# Tuning an antibody Fv against a Flavobacterium response regulator

The target, a two-component response regulator from Flavobacterium or one domain of it: MIIDDNEIDIFIASHVMLKHSFAENIIKYTDPKEALNYLIINQDDTTALPEVILLDIMMPLMNGFEFMENYEQLNNKIKKHCKVFIVSSTIDKEDLQRAEDDINVVGFQVKPIDHKFINSIS

The starting antibody Fv: VH: EVQLQQSGPVLVKPGASVKISCKASGYTSTFDFSHWVRQSNGKSLEWIGRIFIGIGFKSYKHNFKDKASLTVDKSSSTAYMELHSLTSEDSAVYYCAREPIEYWGQGTTLTVSS VL: QAVVTQESALTTSPGETVTLTCRSSTGAVTTGYHLNWVQEKPDHLFTGLIAGTDGRLPGVPARFSGSLIGDKAALTITGAQTEDEAIYFCALASKNRYVFGGGTKLTVL

Co-folded model of the target and the binder:
Amino acid sequence: MIIDDNEIDIFIASHVMLKHSFAENIIKYTDPKEALNYLIINQDDTTALPEVILLDIMMPLMNGFEFMENYEQLNNKIKKHCKVFIVSSTIDKEDLQRAEDDINVVGFQVKPIDHKFINSIS
Amino acid sequence: EVQLQQSGPVLVKPGASVKISCKASGYTSTFDFSHWVRQSNGKSLEWIGRIFIGIGFKSYKHNFKDKASLTVDKSSSTAYMELHSLTSEDSAVYYCAREPIEYWGQGTTLTVSS
Amino acid sequence: QAVVTQESALTTSPGETVTLTCRSSTGAVTTGYHLNWVQEKPDHLFTGLIAGTDGRLPGVPARFSGSLIGDKAALTITGAQTEDEAIYFCALASKNRYVFGGGTKLTVL
């Protein structure tokens, strides 16, 4: 799953993931509230859940950290199944610390998503 | 199916540093954390921190962030914990665990003797 | 700081059903918590039993089950056996860290 308000960044990430056969199916959202609703509805059905979530920080109406505050309220099955990577255009020490302080976050990556990153998590 | 093999027991003097290894074998994934836990005599288990094997993303319990340093060698599926400025209070059995605390290593006994 | 509380000791007999509990100082244990049950046998042998609320791990005997009872996480052993004599830890994670309980020493007489 890719959650990013920038359609170009979604295209780049999805293209790299498909080119490396990292994913068979990619769920894409430009609106983080719609992505969160999908996870809420499907939190008990692991066959409908993504294994990887790429979550952008800077999004209108709900930033990536606000998304994670709502994600924290979901059940432990989805939190065990899904691996959430925070993605950012730049390295900010405060943002990195917030990501490190969230038990549900497995990584912090600078955009654009590239072959090196995909290989490191393959 | 994951098997975790830790380095052997260590006896050191106060002020020393040590590095404990944890090698994973079987069906191992870089899409997982290596967790570290210690058990002291007369105390329960304490979670120290974790490191994501694939990219080295790590976090520590607050009281261990200056005591422990976590690293990973992705190519050998080996995680490491370095412990610094050791005191007798650091004498314990140290464990690594995966997925996240479902599979445990055999433990590494650390004795800090003055 | 979250404190995780378990019974310090319980005694049961072979064939009996025993329930161990795990309470958090921060509030009720819900399906939203990362939750693990771990068994410690002699010579520092740690084995995972339950992941999440009720997810029995591969190779764990069917007599072990996880649940939520009221505000607590629970580990139930249905038909306890002498080899179940061990120390049982729960671990809860909320926010940024795992917290272990003090462990329950189960004696099977």

The site had a largely nonpolar strand surface around F85 and G107, bordered by the loop D102–V106, and a polar stretch from E72 to K80. The heavy chain (HC) covered the strands, and the light chain (LC) lay along the loop and polar stretch. Binder residues are marked HC or LC and numbered sequentially along each chain; unmarked residues belong to the target.

Every structure and binding effect described here was predicted by computation, not measured. Each design was built on and compared with the best so far, called the reference.

## The D101–I103 loop and the strand surface

The first design combined LC S94T and LC N96T. LC S94 had no stable contact, and LC N96 rested against D101. The predicted outcome for target engagement was a large loss. LC T96 still met D101 and LC T94 grazed I103, but the hydrogen bonds from HC K74 to S120 and LC H34 to N104 disappeared. The added methyl groups may have shifted the fit.

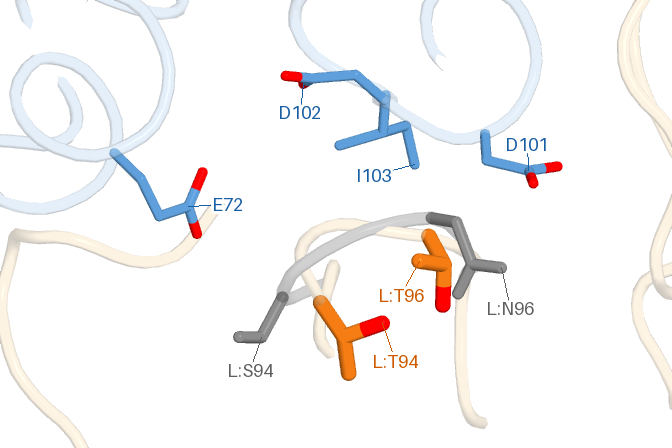
LC S94T and LC N96T near D101 and I103, with old side chains gray, new ones orange and target residues blue. Dashes in these pictures mark polar contacts in a single prediction; the text goes by what most predictions agree on, which may be fewer bonds.

HC F31N came with HC S59L. HC F31 lay against V52, K83, F85 and I121, and HC S59 against E100. Relative to the reference, the computed binding outcome was a large loss. The model could not place the antibody reliably. A polar amide on a greasy patch and a bulkier residue beside E100 were both plausible causes.

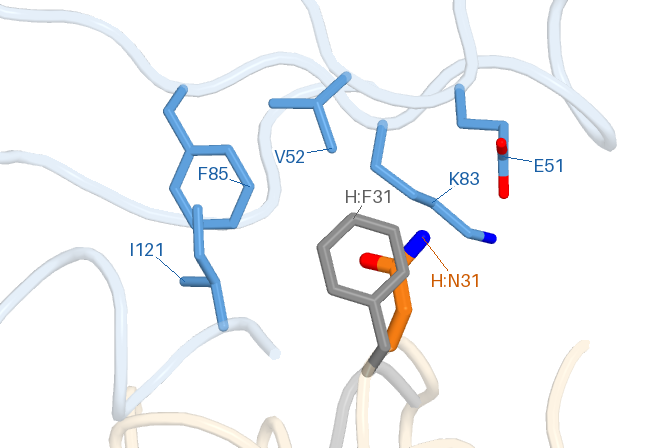
HC F31N with V52, K83, F85 and I121.

The next design carried HC I55V, HC K58S, LC T31R and LC D54E. HC I55 contacted F85 and G107, and the LC T31 backbone hydrogen-bonded to N76. HC K58 and LC D54 only brushed E100 and K77, respectively. By the model's reckoning, this variant was a far weaker binder. Its pose was uncertain, leaving no contacts to explain the loss.

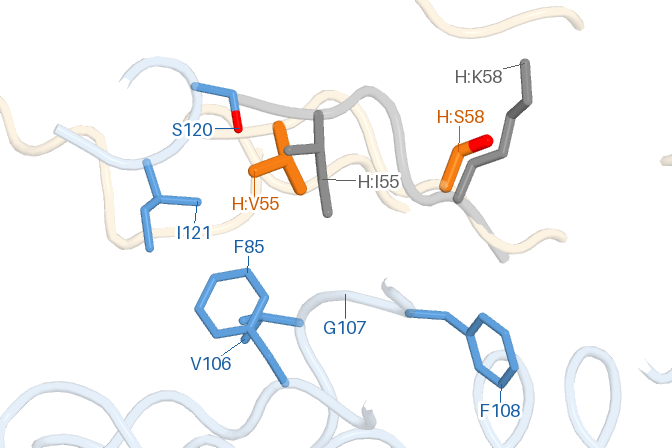
HC I55V and HC K58S with F85, G107 and F108.

HC G54A and LC R97A changed residues that grazed S120 and I103, respectively. Against the target, this form was predicted to outperform the reference. Both alanines remained marginal, and HC R50 lost a hydrogen bond to D102, so the contacts did not explain the gain. Replacing glycine can stiffen a loop, but neither mutation was tested alone. Both were carried into the new reference.

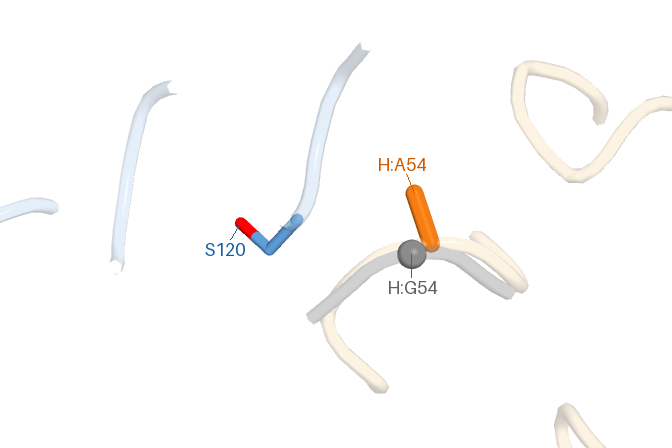
HC G54A beside S120.

HC I55V was then made alone, shortening a side chain that now touched F85 and S120. The predicted outcome for engagement was essentially no change, and the reference stood. Valine gave up S120 but kept F85, suggesting that the smaller hydrocarbon supplied the packing that mattered.

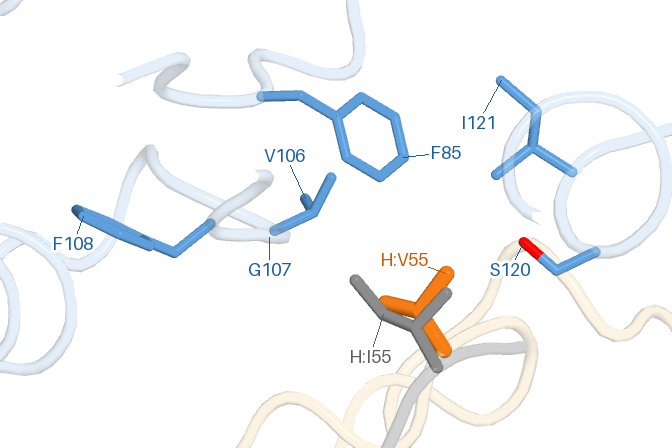
HC I55V with F85 and S120.

## The N76 edge and the central contacts

HC F33V was paired with LC T31N. HC F33 packed against V106, while LC T31 touched N75 and bonded to N76 through its backbone. Compared with the reference, the computed result was a wash, and neither was kept. Both replacements made only glancing contact, but HC R50 regained its bond to D102 and LC H34 reached I103, perhaps compensating.

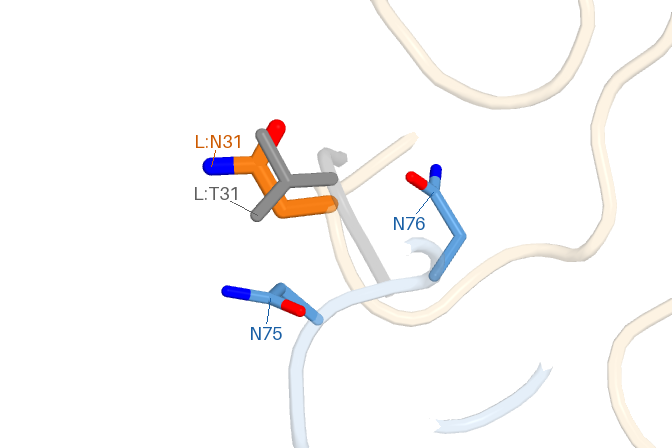
LC T31N beside N75 and N76.

Another design combined HC T30S, HC R50T, HC A54T and LC T53N. HC R50 lay against I103 and bonded to its backbone, and LC T53 bonded to N76. HC A54 skimmed S120, and HC T30 had no lasting partner. The model rated this variant a much weaker binder and found no convincing pose. Threonine lacks arginine's reach toward backbone carbonyls, making HC R50T a suspect, though an unproven one.

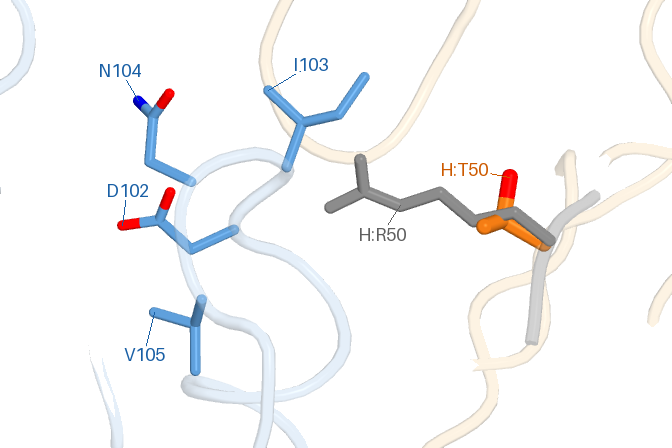
HC R50T overlaid on the reference pose, with D102 through V105.

HC F57W, HC K58R, LC K95L and LC A97D followed. HC F57 nestled among A99, E100 and V105–F108, and LC K95 shared a backbone hydrogen bond with I103. HC K58 and LC A97 lay just within reach of E100 and I103, respectively. This form was predicted to perform far worse than the reference. No dependable pose emerged. Tryptophan may have overfilled the phenylalanine's niche, although the other mutations could also have been responsible.

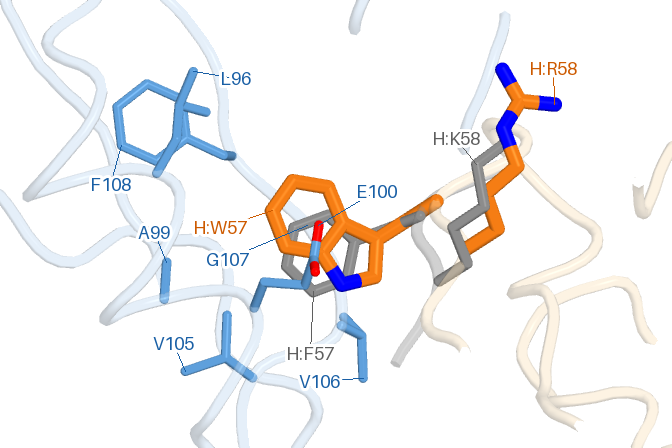
HC F57W and HC K58R with A99, E100 and V105 through F108.

## The patch around F85

HC F31I and LC N96D replaced the ring on V52, K83, F85 and I121 and the amide beside D101. The predicted outcome for engagement was a severe loss, with no well-defined complex. Isoleucine branches close to the backbone and may have fitted poorly, while aspartate may have been repelled by D101.

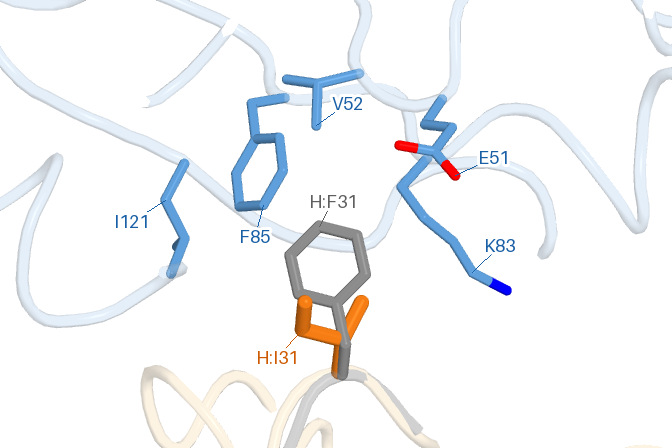
HC F31I overlaid on the reference pose, with V52, K83, F85 and I121.

HC F31M replaced the same ring, with no accompanying mutation. With the reference as the point of comparison, the computed binding outcome was a gain. Methionine released V52 but retained K83, F85 and I121, and HC S59 settled against E100. A long, flexible, nonpolar chain probably conformed to this patch better than a rigid ring, which shorter asparagine or isoleucine might not manage. This design became the reference.

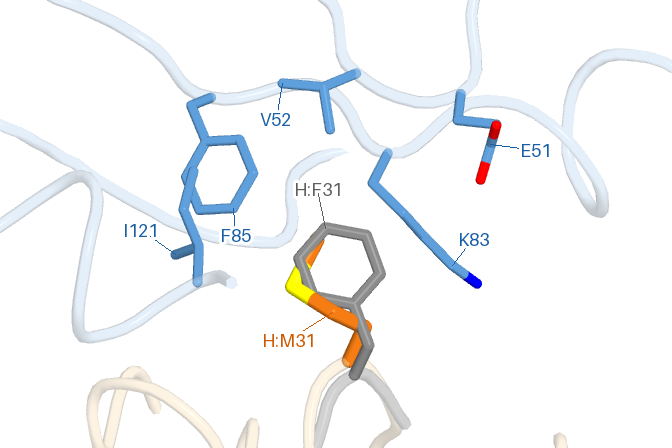
HC F31M with V52, K83, F85 and I121.

The next design combined HC F52D, HC A54G, LC T31I and LC A97P. HC F52 covered F85 and V106, and LC T31 made backbone bonds to N76. HC A54 lightly touched S120 and I121, as LC A97 did I103. By the model's reckoning, the variant bound far more weakly, and its placement was unresolved. Burying a carboxylate against nonpolar residues was a likely cost, though glycine and proline could also have reshaped their loops.

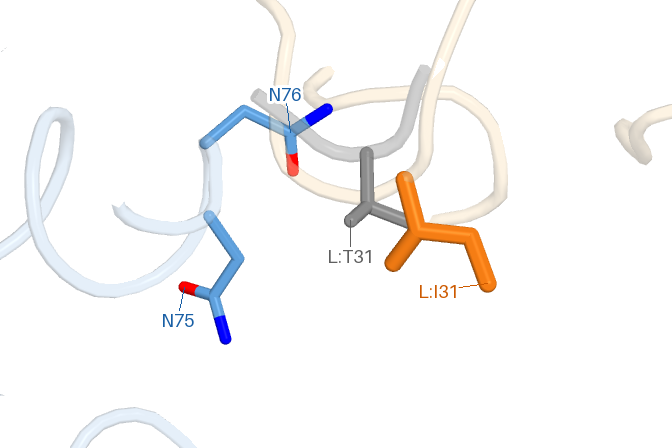
LC T31I overlaid on the reference pose, with N75 and N76.

## The polar rim and the HC 55 loop

LC Y33N changed a residue whose backbone bonded to N76. Against the target, this form was predicted to do worse than the reference. Asparagine only brushed N76, and the bond from LC T53 to N76 also vanished. The tyrosine side chain may have helped position the loop in a way that a small polar one could not.

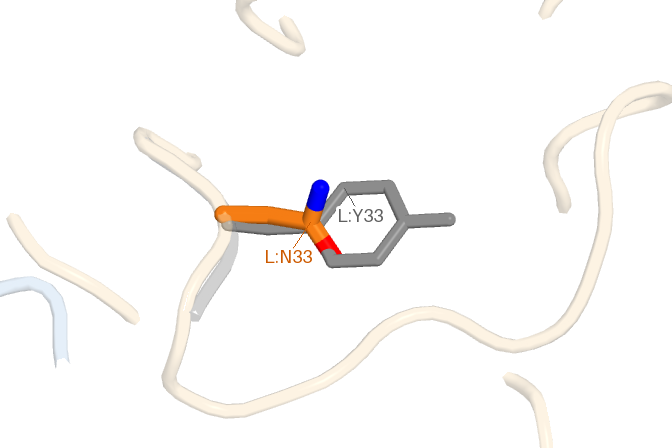
LC Y33N, with no target residue near enough to be drawn.

HC S59V altered the serine lying against E100. The predicted outcome for engagement was a loss. Valine still touched E100, and LC T96's forerunner, LC N96, gained a bond to D101. However, HC F57 lost V105 and LC T31 lost its bonds to N76. Added nonpolar bulk beside the glutamate may have nudged the antibody out of position, as leucine might have done earlier.

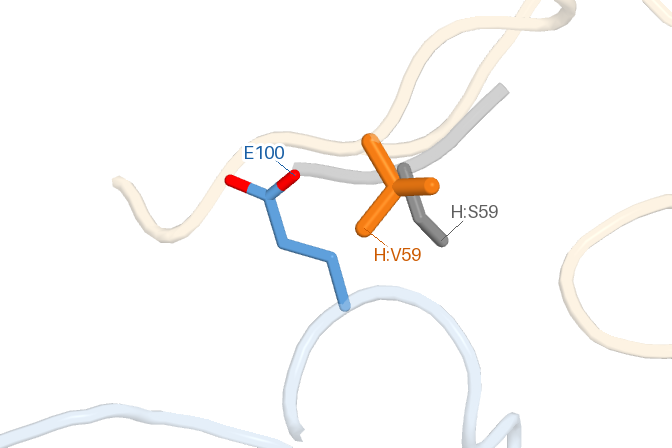
HC S59V beside E100.

LC G32S added a side chain where the backbone bonded to K79. Relative to the reference, the computed binding outcome was a draw, so it was not adopted. Serine preserved the bond and reached Q73, a contact apparently worth little by itself.

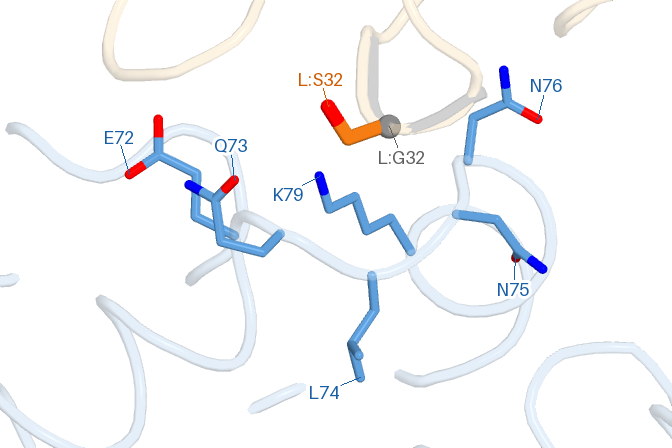
LC G32S with Q73, N76 and K79.

HC I55V, HC G56E, LC G32S and LC N96T were then combined. HC I55 touched F85, HC G56 had no regular partner, LC G32 bonded to K79, and LC N96 met D101. The model judged this variant a stronger binder. HC V55 reached F117 as well as F85, and LC S32 added Q73. HC F52 gained K83 and LC H34 gained I103, although HC K74 lost its bond to S120. LC T96 stayed on D101, and HC E56 remained unengaged.

HC I55V and LC G32S had each been neutral alone, and LC N96T had appeared in a losing pair. The broader packing may explain the gain, but no single mutation could be credited. All four entered the new reference.

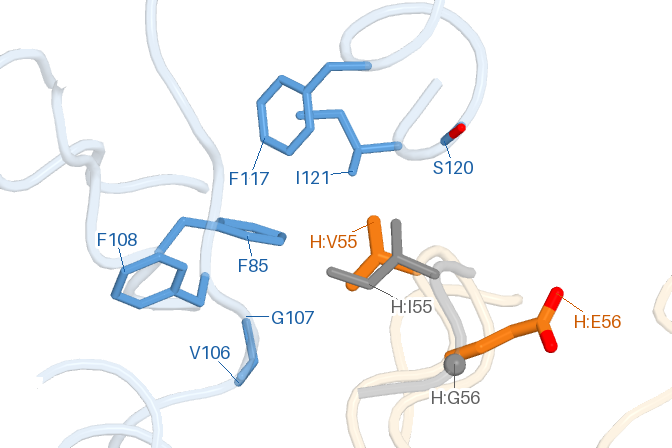
HC I55V and HC G56E with F85, G107 and F117.

HC F33H came with LC Y33V, LC G52E and LC A97L. HC F33 lay on V106 and LC Y33 bonded to N76, while LC G52 and LC A97 skirted N76 and I103, respectively. This form was predicted to perform on a par with the reference and was set aside. HC H33 kept V106, and LC V33 kept the backbone bond that asparagine had lost. LC E52 engaged N76, K77 and K80, LC L97 packed against I103, and LC D54 formed a salt bridge with K77, while LC T96 left D101. The cost of stripping water from charged groups may have offset the added contacts.

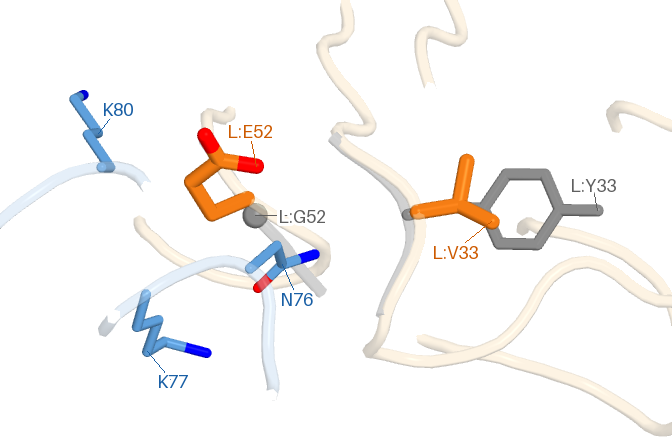
LC G52E and LC Y33V with N76, K77 and K80.

LC H34T was paired with LC T53I. LC H34 touched K79 and I103 and bonded to N104, while LC T53 bonded to N76. The predicted outcome for engagement was little change, leaving the reference in place. Both side-chain hydrogen bonds were lost, and the LC G52 backbone took up one to N76. These polar contacts therefore appeared replaceable.

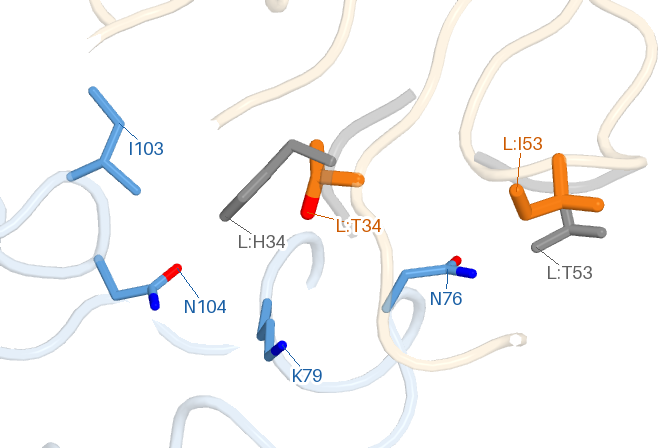
LC H34T and LC T53I with N76, K79, I103 and N104.

## The interface as a whole

The best design carried HC F31M, G54A, I55V and G56E, with LC G32S, N96T and R97A. It was predicted to bind far better than the starting Fv, with a confidently modelled interface.

Its sequence: VH: EVQLQQSGPVLVKPGASVKISCKASGYTSTMDFSHWVRQSNGKSLEWIGRIFIAVEFKSYKHNFKDKASLTVDKSSSTAYMELHSLTSEDSAVYYCAREPIEYWGQGTTLTVSS VL: QAVVTQESALTTSPGETVTLTCRSSTGAVTTSYHLNWVQEKPDHLFTGLIAGTDGRLPGVPARFSGSLIGDKAALTITGAQTEDEAIYFCALASKTAYVFGGGTKLTVL

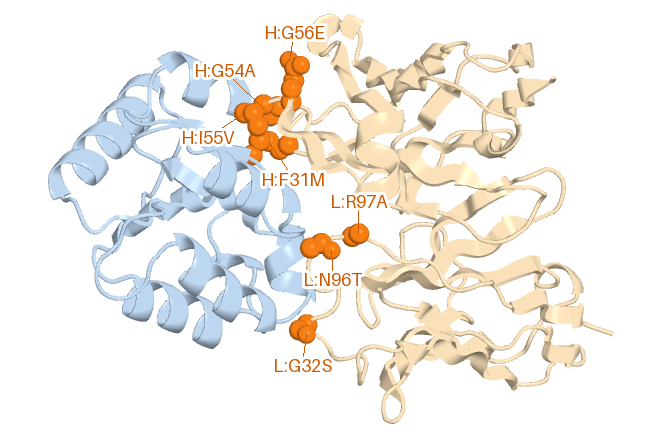
The final complex, with the target pale blue, the binder pale orange and side chains that differ from the start as orange spheres.

The predictions favored nonpolar coverage of the strand surface: flexible methionine at HC 31 against K83, F85 and I121, valine or isoleucine at HC 55, and phenylalanines at HC 52 and HC 57. HC R50 and the LC K95 backbone held the loop around I103, and HC E102 paired with K80. Support for HC F52, F57 and R50 came from their contacts and from combined mutations, while HC E102 was never varied.

Around N76, the predictions favored preserving the LC loop's backbone bonds, though several side chains were exchangeable and extra contacts did not ensure a gain. They favored small, polar serine at HC 59 and argued against valine there or asparagine at LC 33. More tentatively, they argued against short or charged replacements on the F85 patch, a larger ring at HC 57, and an acid facing D101.